# Shaping a nanobody interface with tRNA-intron lyase

The target is the tRNA-intron lyase of *Hepatospora eriocheir*.

Target sequence: MIDKQNSLKLVKDWIKSNNLYYTDGIKYGMDLLLYLDDPDKVHSTYGLIIYNEQITYEYLIALQRVCASCKKVLLIVKVGENEELEFLSVKRFNNL

Starting nanobody, numbered sequentially: QVQLVESGGGLVQAGGSLRLSCAASGNISRILNMGWYRQTPGSQRELVATIAMRYDGTAGNTNYVDSVKGRFTISGDNAKNTVYLQMSSLKPEDTAVYYCNLLSEDEEDGPLYQYWGQGTQVTVSS

Predicted structure:
Amino acid sequence: MIDKQNSLKLVKDWIKSNNLYYTDGIKYGMDLLLYLDDPDKVHSTYGLIIYNEQITYEYLIALQRVCASCKKVLLIVKVGENEELEFLSVKRFNNL
Amino acid sequence: QVQLVESGGGLVQAGGSLRLSCAASGNISRILNMGWYRQTPGSQRELVATIAMRYDGTAGNTNYVDSVKGRFTISGDNAKNTVYLQMSSLKPEDTAVYYCNLLSEDEEDGPLYQYWGQGTQVTVSS
């Protein structure tokens, strides 16, 4: 199991490699907020949460409602043992 | 349903230049980023250069691995969904298979997707 801090580093590095931006998401109950352009110029597009086995579907639905109220999309990131990233919506998570 | 086709690879002597091209085709909702990664046998793919694909006419931000800064230049043509890598002052260490990468938003619910090309071989002889 990759710990939360290593997972967060991998996700942040991936964001930078793709010329995207992030800020801390703690005020929204998220790990990160993801921006498609400079945060000084635009609002975030995604609320991002790193998957762990303690997260329930009901919790994700609640976060999805928070994201929707702020015109954001909830993005779930699974970090595999090989450090590969899988990006999921709540719909895809529930269908797994 | 998205296809990436790389071209421009080949054999070149150290100090030489090559220009790689990658064209994206298919039903693509929104391209966020395109770029190039490279891989040698037995290693993971590593970032070479990426460029944000901008729709407002402004230049997209770029990202380069330190070992290619000043030698490689990435550029994009958003109208053609195409990215280019101009490689100059090539070194034997640049020998690798170069893969095109595309990041898009492709679903109504907003997941991010990455697409990869088939790769093109670049060989730099001393």

Every structure and binding outcome described here comes from computation, not experiment.

## Contacts from CDR2 and CDR3

The first variant is Thr50Gln + Gly110Tyr. In the binder's CDR2 loop, Thr50 hydrogen-bonds to target Asn19 and the Ser17 backbone, while Gly110 in CDR3 has no stable partner. Against the target, the pair makes for a far worse predicted binder, so the starting sequence remains the working design. Tyr110 reaches target Leu88 and Arg92, but Gln50 shifts to target Asn18 and the Asn19 backbone, and binder Asn33 loses its bond to Asn19. The longer glutamine probably disturbs this polar network.

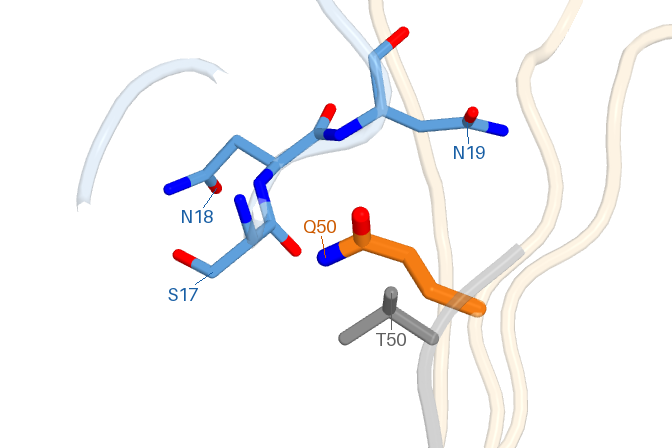
Thr50Gln beside target Ser17, Asn18 and Asn19, with the old side chain gray, the new one orange and target residues blue. Dashes in these pictures mark polar contacts in a single prediction; some don't hold up in repeat predictions, and the text doesn't count them.

Glu105Leu + Tyr113Pro replaces a hydrogen-bond partner of target Tyr46 and a residue that grazes target Arg92. Predicted binding goes down sharply. No reliable pose emerges; leucine cannot keep the bond, and proline may distort the loop.

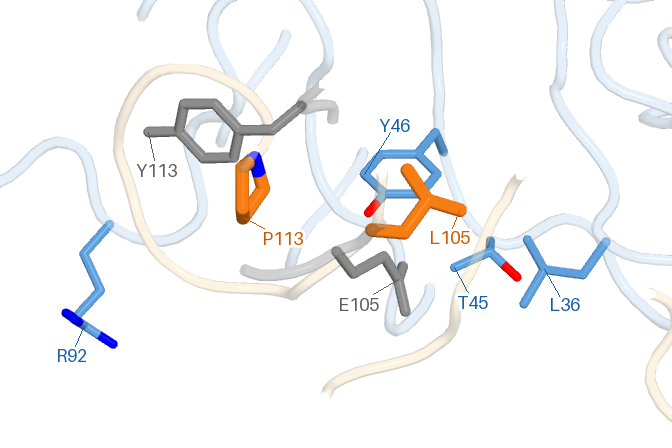
Glu105Leu + Tyr113Pro with target Tyr46 and Arg92.

Thr50Val + Arg54Phe + Leu103Ala alters the threonine bonded to target Ser17 and Asn19, a salt bridge to target Asp37, and a leucine resting on target Trp14 and Asn18. The combination greatly weakens modelled binding. The binder cannot be placed with confidence, plausibly because polar bonds and packing are removed together.

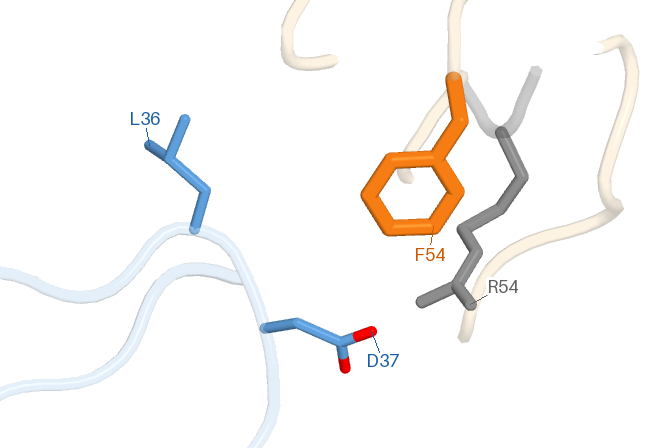
Arg54Phe, overlaid on the earlier pose, with target Leu36 and Asp37.

Glu105Gln + Gly110Tyr + Gln114Glu changes the partner of target Tyr46, the unengaged glycine, and a glutamine lying against target Trp14. This makes for a better predicted binder, which becomes the working design. Gln105 keeps its bond, Glu114 hydrogen-bonds to target Trp14, and Tyr110 lies against target Leu88 and Arg92, bonding to the latter. Binder Leu32 loses contact with target Leu36. The added contacts probably outweigh that loss, though no single replacement can be credited. Since Tyr110 is tolerated here, suspicion in the first variant falls on Gln50.

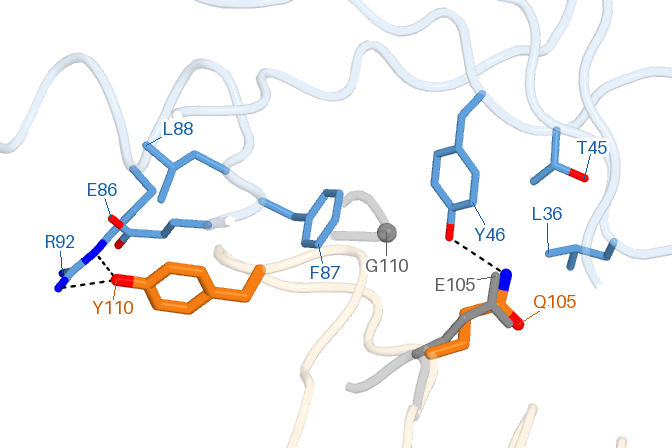
Gly110Tyr + Glu105Gln with target Tyr46, Leu88 and Arg92, the old binder overlaid on the new pose.

## Binder Asn33 and the CDR3 contact surface

In Asn33Gln + Thr50Asn + Leu112Ile, the original Asn33 of CDR1 hydrogen-bonds to target Asn18 and Asn19, Thr50 bonds alongside it, and Leu112 sits against target Trp14, Tyr46 and Leu75. Computed binding falls steeply. No dependable pose remains, suggesting that length and branching matter even when chemistry is conserved.

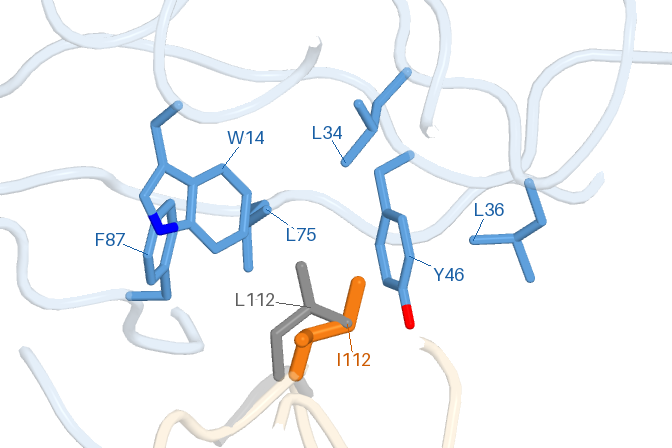
Leu112Ile, overlaid on the earlier pose, with target Trp14, Tyr46 and Leu75.

Asn33Lys + Leu103Lys + Pro111Lys changes two neighbours of target Asn18 and a proline that touches target Tyr46, Leu75 and Ser89, its backbone bonded to Tyr46. The lysines are predicted to weaken binding severely. Their contacts are uncertain, but burying charge against largely nonpolar surfaces is likely to be costly.

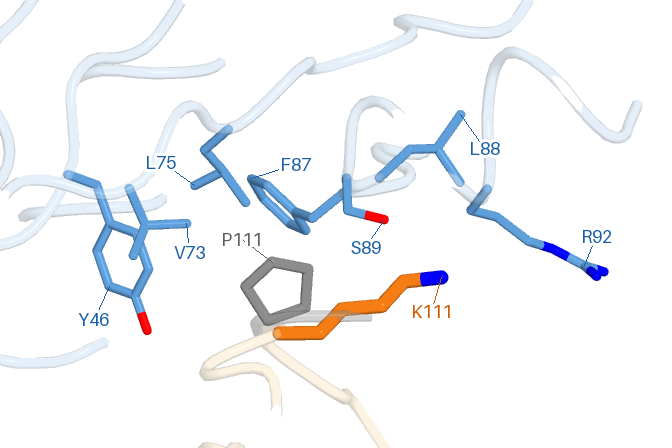
Pro111Lys, overlaid on the earlier pose, with target Tyr46, Leu75 and Ser89.

Asn33Ser + Gln105Glu + Pro111Asp shortens the partner of target Asn18 and Asn19 and makes two contacts of target Tyr46 acidic. The expected result is a far worse binder, without a trustworthy pose. Serine may fall short of its partners, and aspartate suits the proline's nonpolar surroundings poorly.

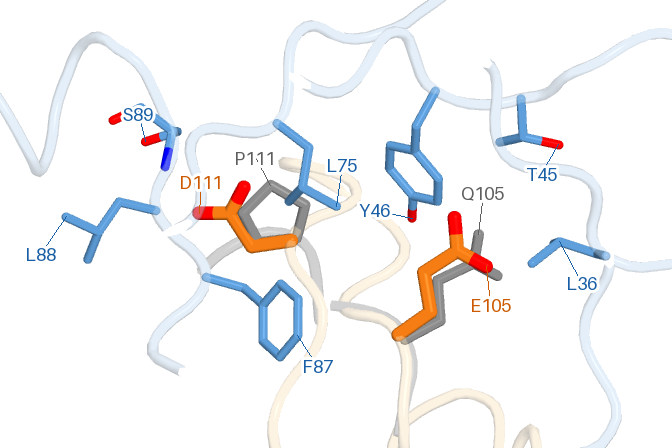
Pro111Asp + Gln105Glu, overlaid on the earlier pose, with target Tyr46 and Leu75.

Next comes Ile51Leu + Gln105Met + Asp109Tyr. Ile51 only brushes target Asn19, and Gln105 bonds to target Tyr46. Asp109 bonds through its backbone to target Ser89, forms a salt bridge with target Lys91 and touches target Arg92. Modelled binding goes down markedly. The complex is unresolved, perhaps because the Gln105 bond and the salt bridge are both forfeited.

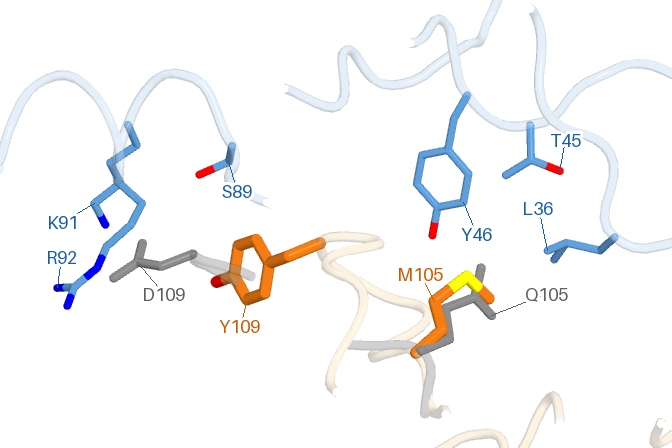
Asp109Tyr + Gln105Met, overlaid on the earlier pose, with target Tyr46, Ser89 and Lys91.

Arg30Ile + Asn33His + Asp109Met replaces a glancing contact with target Leu36, the partner of target Asn18 and Asn19, and the same salt-bridging aspartate. It greatly weakens predicted binding. No clear pose forms; the histidine ring may fit badly where asparagine bonds.

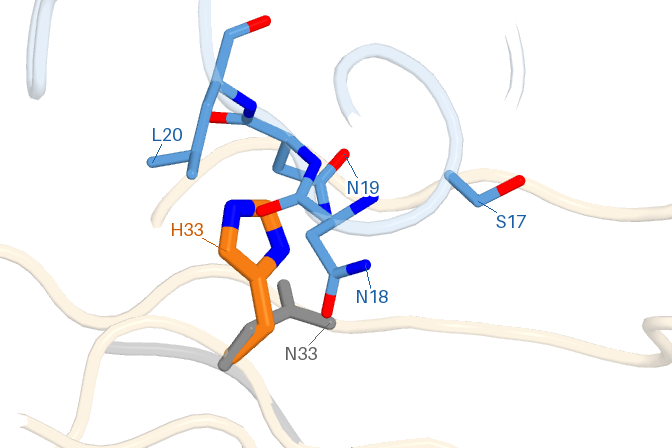
Asn33His, overlaid on the earlier pose, with target Asn18 and Asn19.

Leu103Glu + Asp109Ile + Tyr110Phe alters the packing against target Trp14 and Asn18, the bridge to target Lys91, and the ring on target Leu88 and Arg92. It makes for a much poorer binder in the model. Its placement is uncertain, and a charge replacing leucine beside the tryptophan is one plausible cause.

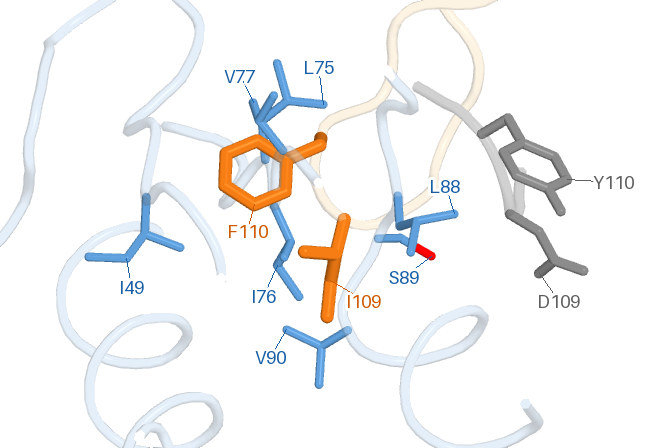
Tyr110Phe + Asp109Ile, overlaid on the earlier pose, with target Leu88 and Ser89.

Asp109Tyr + Tyr110Asp + Leu112His exchanges the side chains touching target Lys91 and Leu88 and replaces the leucine on target Trp14, Tyr46 and Leu75. Predicted binding drops far below that of the working design. No credible pose results, possibly because two packing residues become more polar.

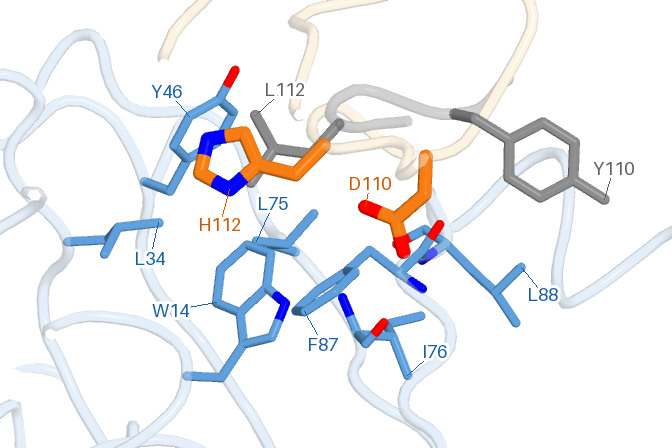
Leu112His + Tyr110Asp, overlaid on the earlier pose, with target Trp14, Tyr46 and Leu88.

## The CDR2 tip and the CDR3 backbone

Gly57Tyr + Pro111Gly changes a CDR2 glycine with no lasting contact and the proline against target Tyr46, Leu75 and Ser89. The pair strengthens predicted binding and enters the working design. Tyr57 rests on target Asp37, while the backbones of Gly111 and Glu108 bond to target Ser89 and Lys91, respectively. Binder Arg54 gains bonds to the target backbone at Asn19 and Leu36, although binder Ala52 loses its packing against Asn19. The added ring, a more flexible CDR3, or both may explain the gain.

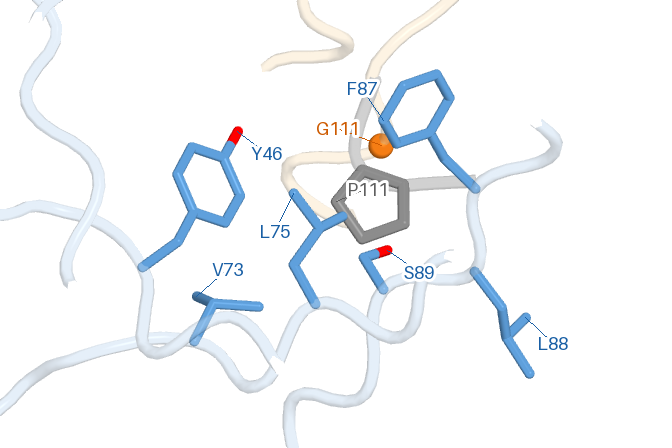
Pro111Gly with target Tyr46, Leu75 and Ser89.

Thr50Leu + Glu108Arg + Gly111Ser replaces the partner of target Ser17 and Asn19 and the residues whose backbones bond to target Lys91 and Ser89. It makes for a far worse computed binder, with no settled pose. Leucine lacks the threonine hydroxyl, which may be enough to undo the polar network.

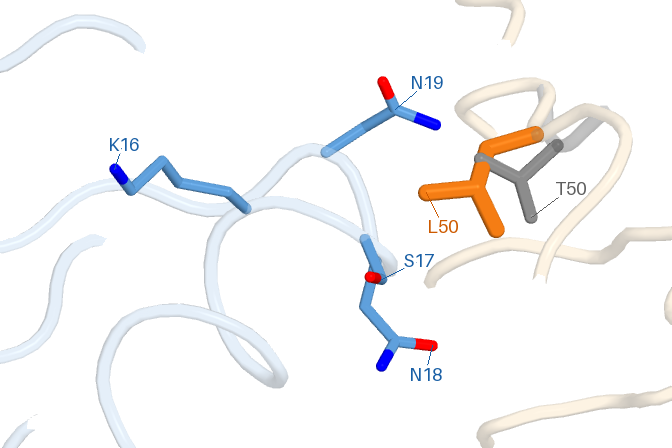
Thr50Leu, overlaid on the earlier pose, with target Ser17 and Asn19.

Gln105Glu + Gly111Ser + Leu112Asp changes residues bonded to target Tyr46 and Ser89, and the leucine against target Trp14 and Tyr46. Binding is expected to go down steeply, and the pose is undetermined. Glu105 is tolerated in the starting design, so the likelier causes are aspartate against aromatic rings or the loss of glycine's flexibility.

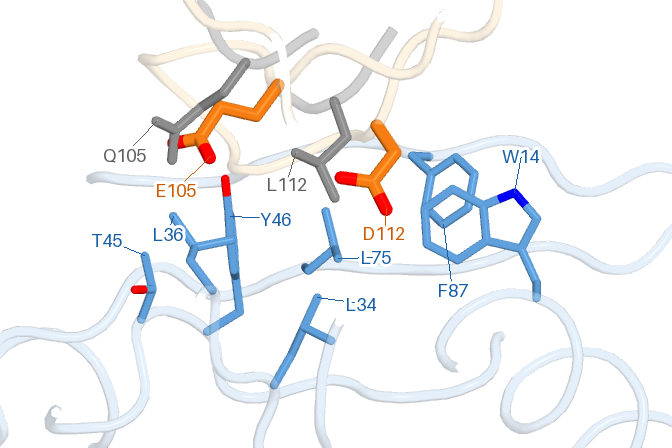
Leu112Asp + Gln105Glu, overlaid on the earlier pose, with target Trp14 and Tyr46.

Tyr55Asn + Asp56Gly + Asp109Thr replaces two CDR2 residues lacking stable contacts and an aspartate that now holds target Ser89 through its backbone alone. It strengthens modelled binding and becomes the working design. Thr109 keeps that bond, while Asn55 and Gly56 merely skim target Asp37. Elsewhere, the binder's Tyr57 backbone bonds to target Asp37, Leu32 regains target Leu36, and framework Gln44 bonds to target Glu83. Removing a negative charge near target Asp37 may let CDR2 settle closer, though this effect is not isolated.

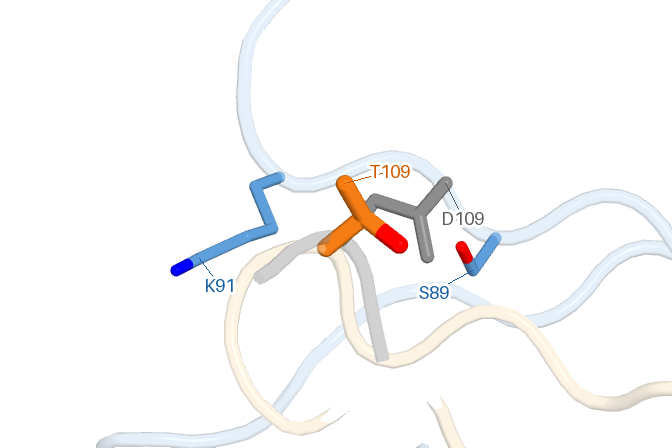
Asp109Thr with target Ser89 and Lys91.

Gly56Thr + Tyr57Arg + Leu112Phe changes the glycine near target Asp37, the tyrosine across target Asp37, Lys41 and Val42, and the leucine on target Tyr46 and Leu75. It makes for a worse predicted binder and is set aside. Phe112 adds contacts with target Trp14 and Leu34, but Thr56 only grazes target Asp37 and Arg57 scarcely reaches target Lys41. Binder Thr58 loses its bonds to target Asp37, and Leu32 leaves target Leu36. The loosened CDR2 probably outweighs any benefit from phenylalanine.

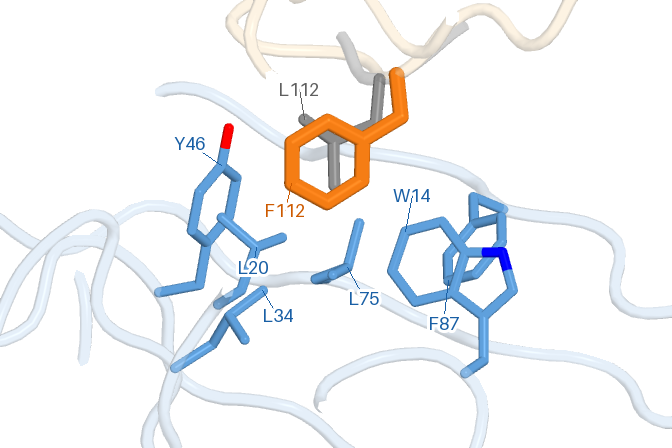
Leu112Phe with target Trp14, Leu34, Tyr46 and Leu75.

## The polar network around target Asn19

In Asn33Gln + Arg54Leu + Tyr110Phe, the original Asn33 bonds to target Asn18 and Asn19, and Arg54 to the target backbone at Asn19 and Leu36. Tyr110 by now lies against target Thr45, Tyr46, Val73 and Lys91. Computed binding goes down heavily. With no reliable pose the cause is open, though each replacement alters or removes a hydrogen-bonding group.

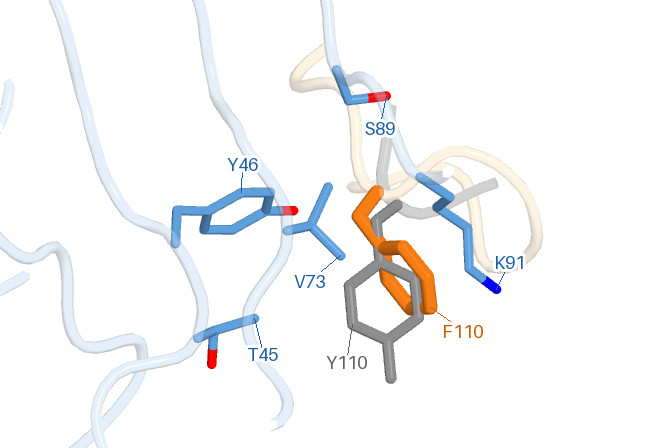
Tyr110Phe, overlaid on the earlier pose, with target Thr45, Tyr46, Val73 and Lys91.

Arg30Phe + Asn33Asp changes the marginal contact with target Leu36 and the amide bonded to target Asn18 and Asn19. The pair greatly weakens predicted binding. The binder shifts, leaving Asp33 without a stable partner and Phe30 brushing target Ser89. Binder Gln44 loses target Glu83, and Tyr57 loses its bond to target Asp37 and its contact with target Lys41. Aspartate's inability to donate a side-chain hydrogen bond may underlie the move.

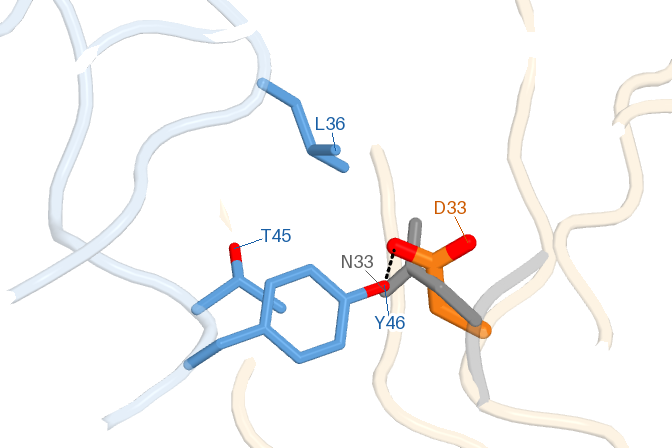
Asn33Asp with target Leu36, Thr45 and Tyr46, the old binder overlaid on the new pose.

Thr50Tyr + Ala52Arg + Gly111Arg replaces the threonine bonded to target Ser17 and Asn19, an alanine just reaching that asparagine, and the glycine bonded to target Ser89. It makes for a far worse binder in the prediction. No convincing pose is found, probably because these bulky side chains crowd closely fitting positions.

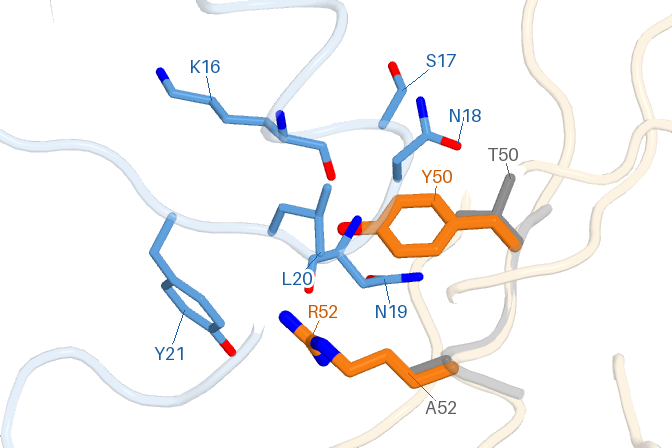
Thr50Tyr + Ala52Arg, overlaid on the earlier pose, with target Ser17, Asn19 and Tyr21.

## The assembled interface

The best design carries Tyr55Asn + Asp56Gly + Gly57Tyr + Glu105Gln + Asp109Thr + Gly110Tyr + Pro111Gly + Gln114Glu. It is predicted to bind far better than the start, through a confidently modelled interface.

Final sequence: QVQLVESGGGLVQAGGSLRLSCAASGNISRILNMGWYRQTPGSQRELVATIAMRNGYTAGNTNYVDSVKGRFTISGDNAKNTVYLQMSSLKPEDTAVYYCNLLSQDEETYGLYEYWGQGTQVTVSS

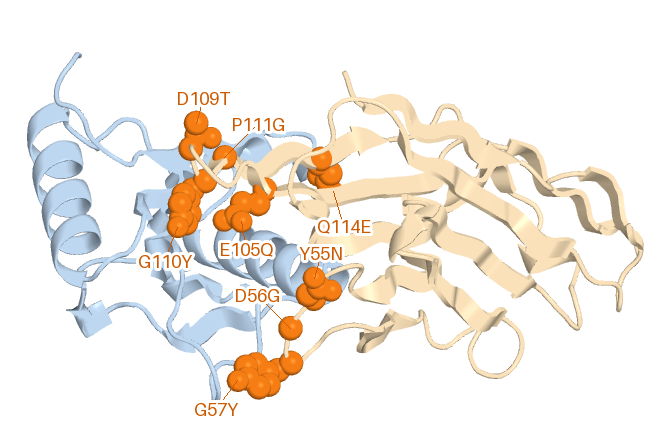
The final complex, with the target pale blue, the binder pale orange and side chains that differ from the start as orange spheres.

The predictions favor compact polar side chains facing target Ser17 to Asn19, specifically binder Asn33 and Thr50, with Arg54 bonding to the nearby target backbone. Every variant that replaces one of these fares far worse. Near target Asp37, they favor an uncharged CDR2 tip, with Gly56, an aromatic Tyr57 and a hydrogen-bonding Thr58.

In CDR3, they favor nonpolar Leu103 and Leu112 against the target's Trp14, Tyr46 and Leu75 surface, an aromatic Tyr110, and hydrogen bonds from Gln105 and Glu114. Binder residues 108 to 111 use their backbones to hold target Tyr46, Ser89 and Lys91, with threonine at 109 and glycine at 111.

Because replacements always come in groups, these preferences remain inferences. The predictions argue against resizing binder positions 33 and 50, placing charge at 103, 110, 111 or 112, and trading established hydrogen bonds for hydrophobic bulk.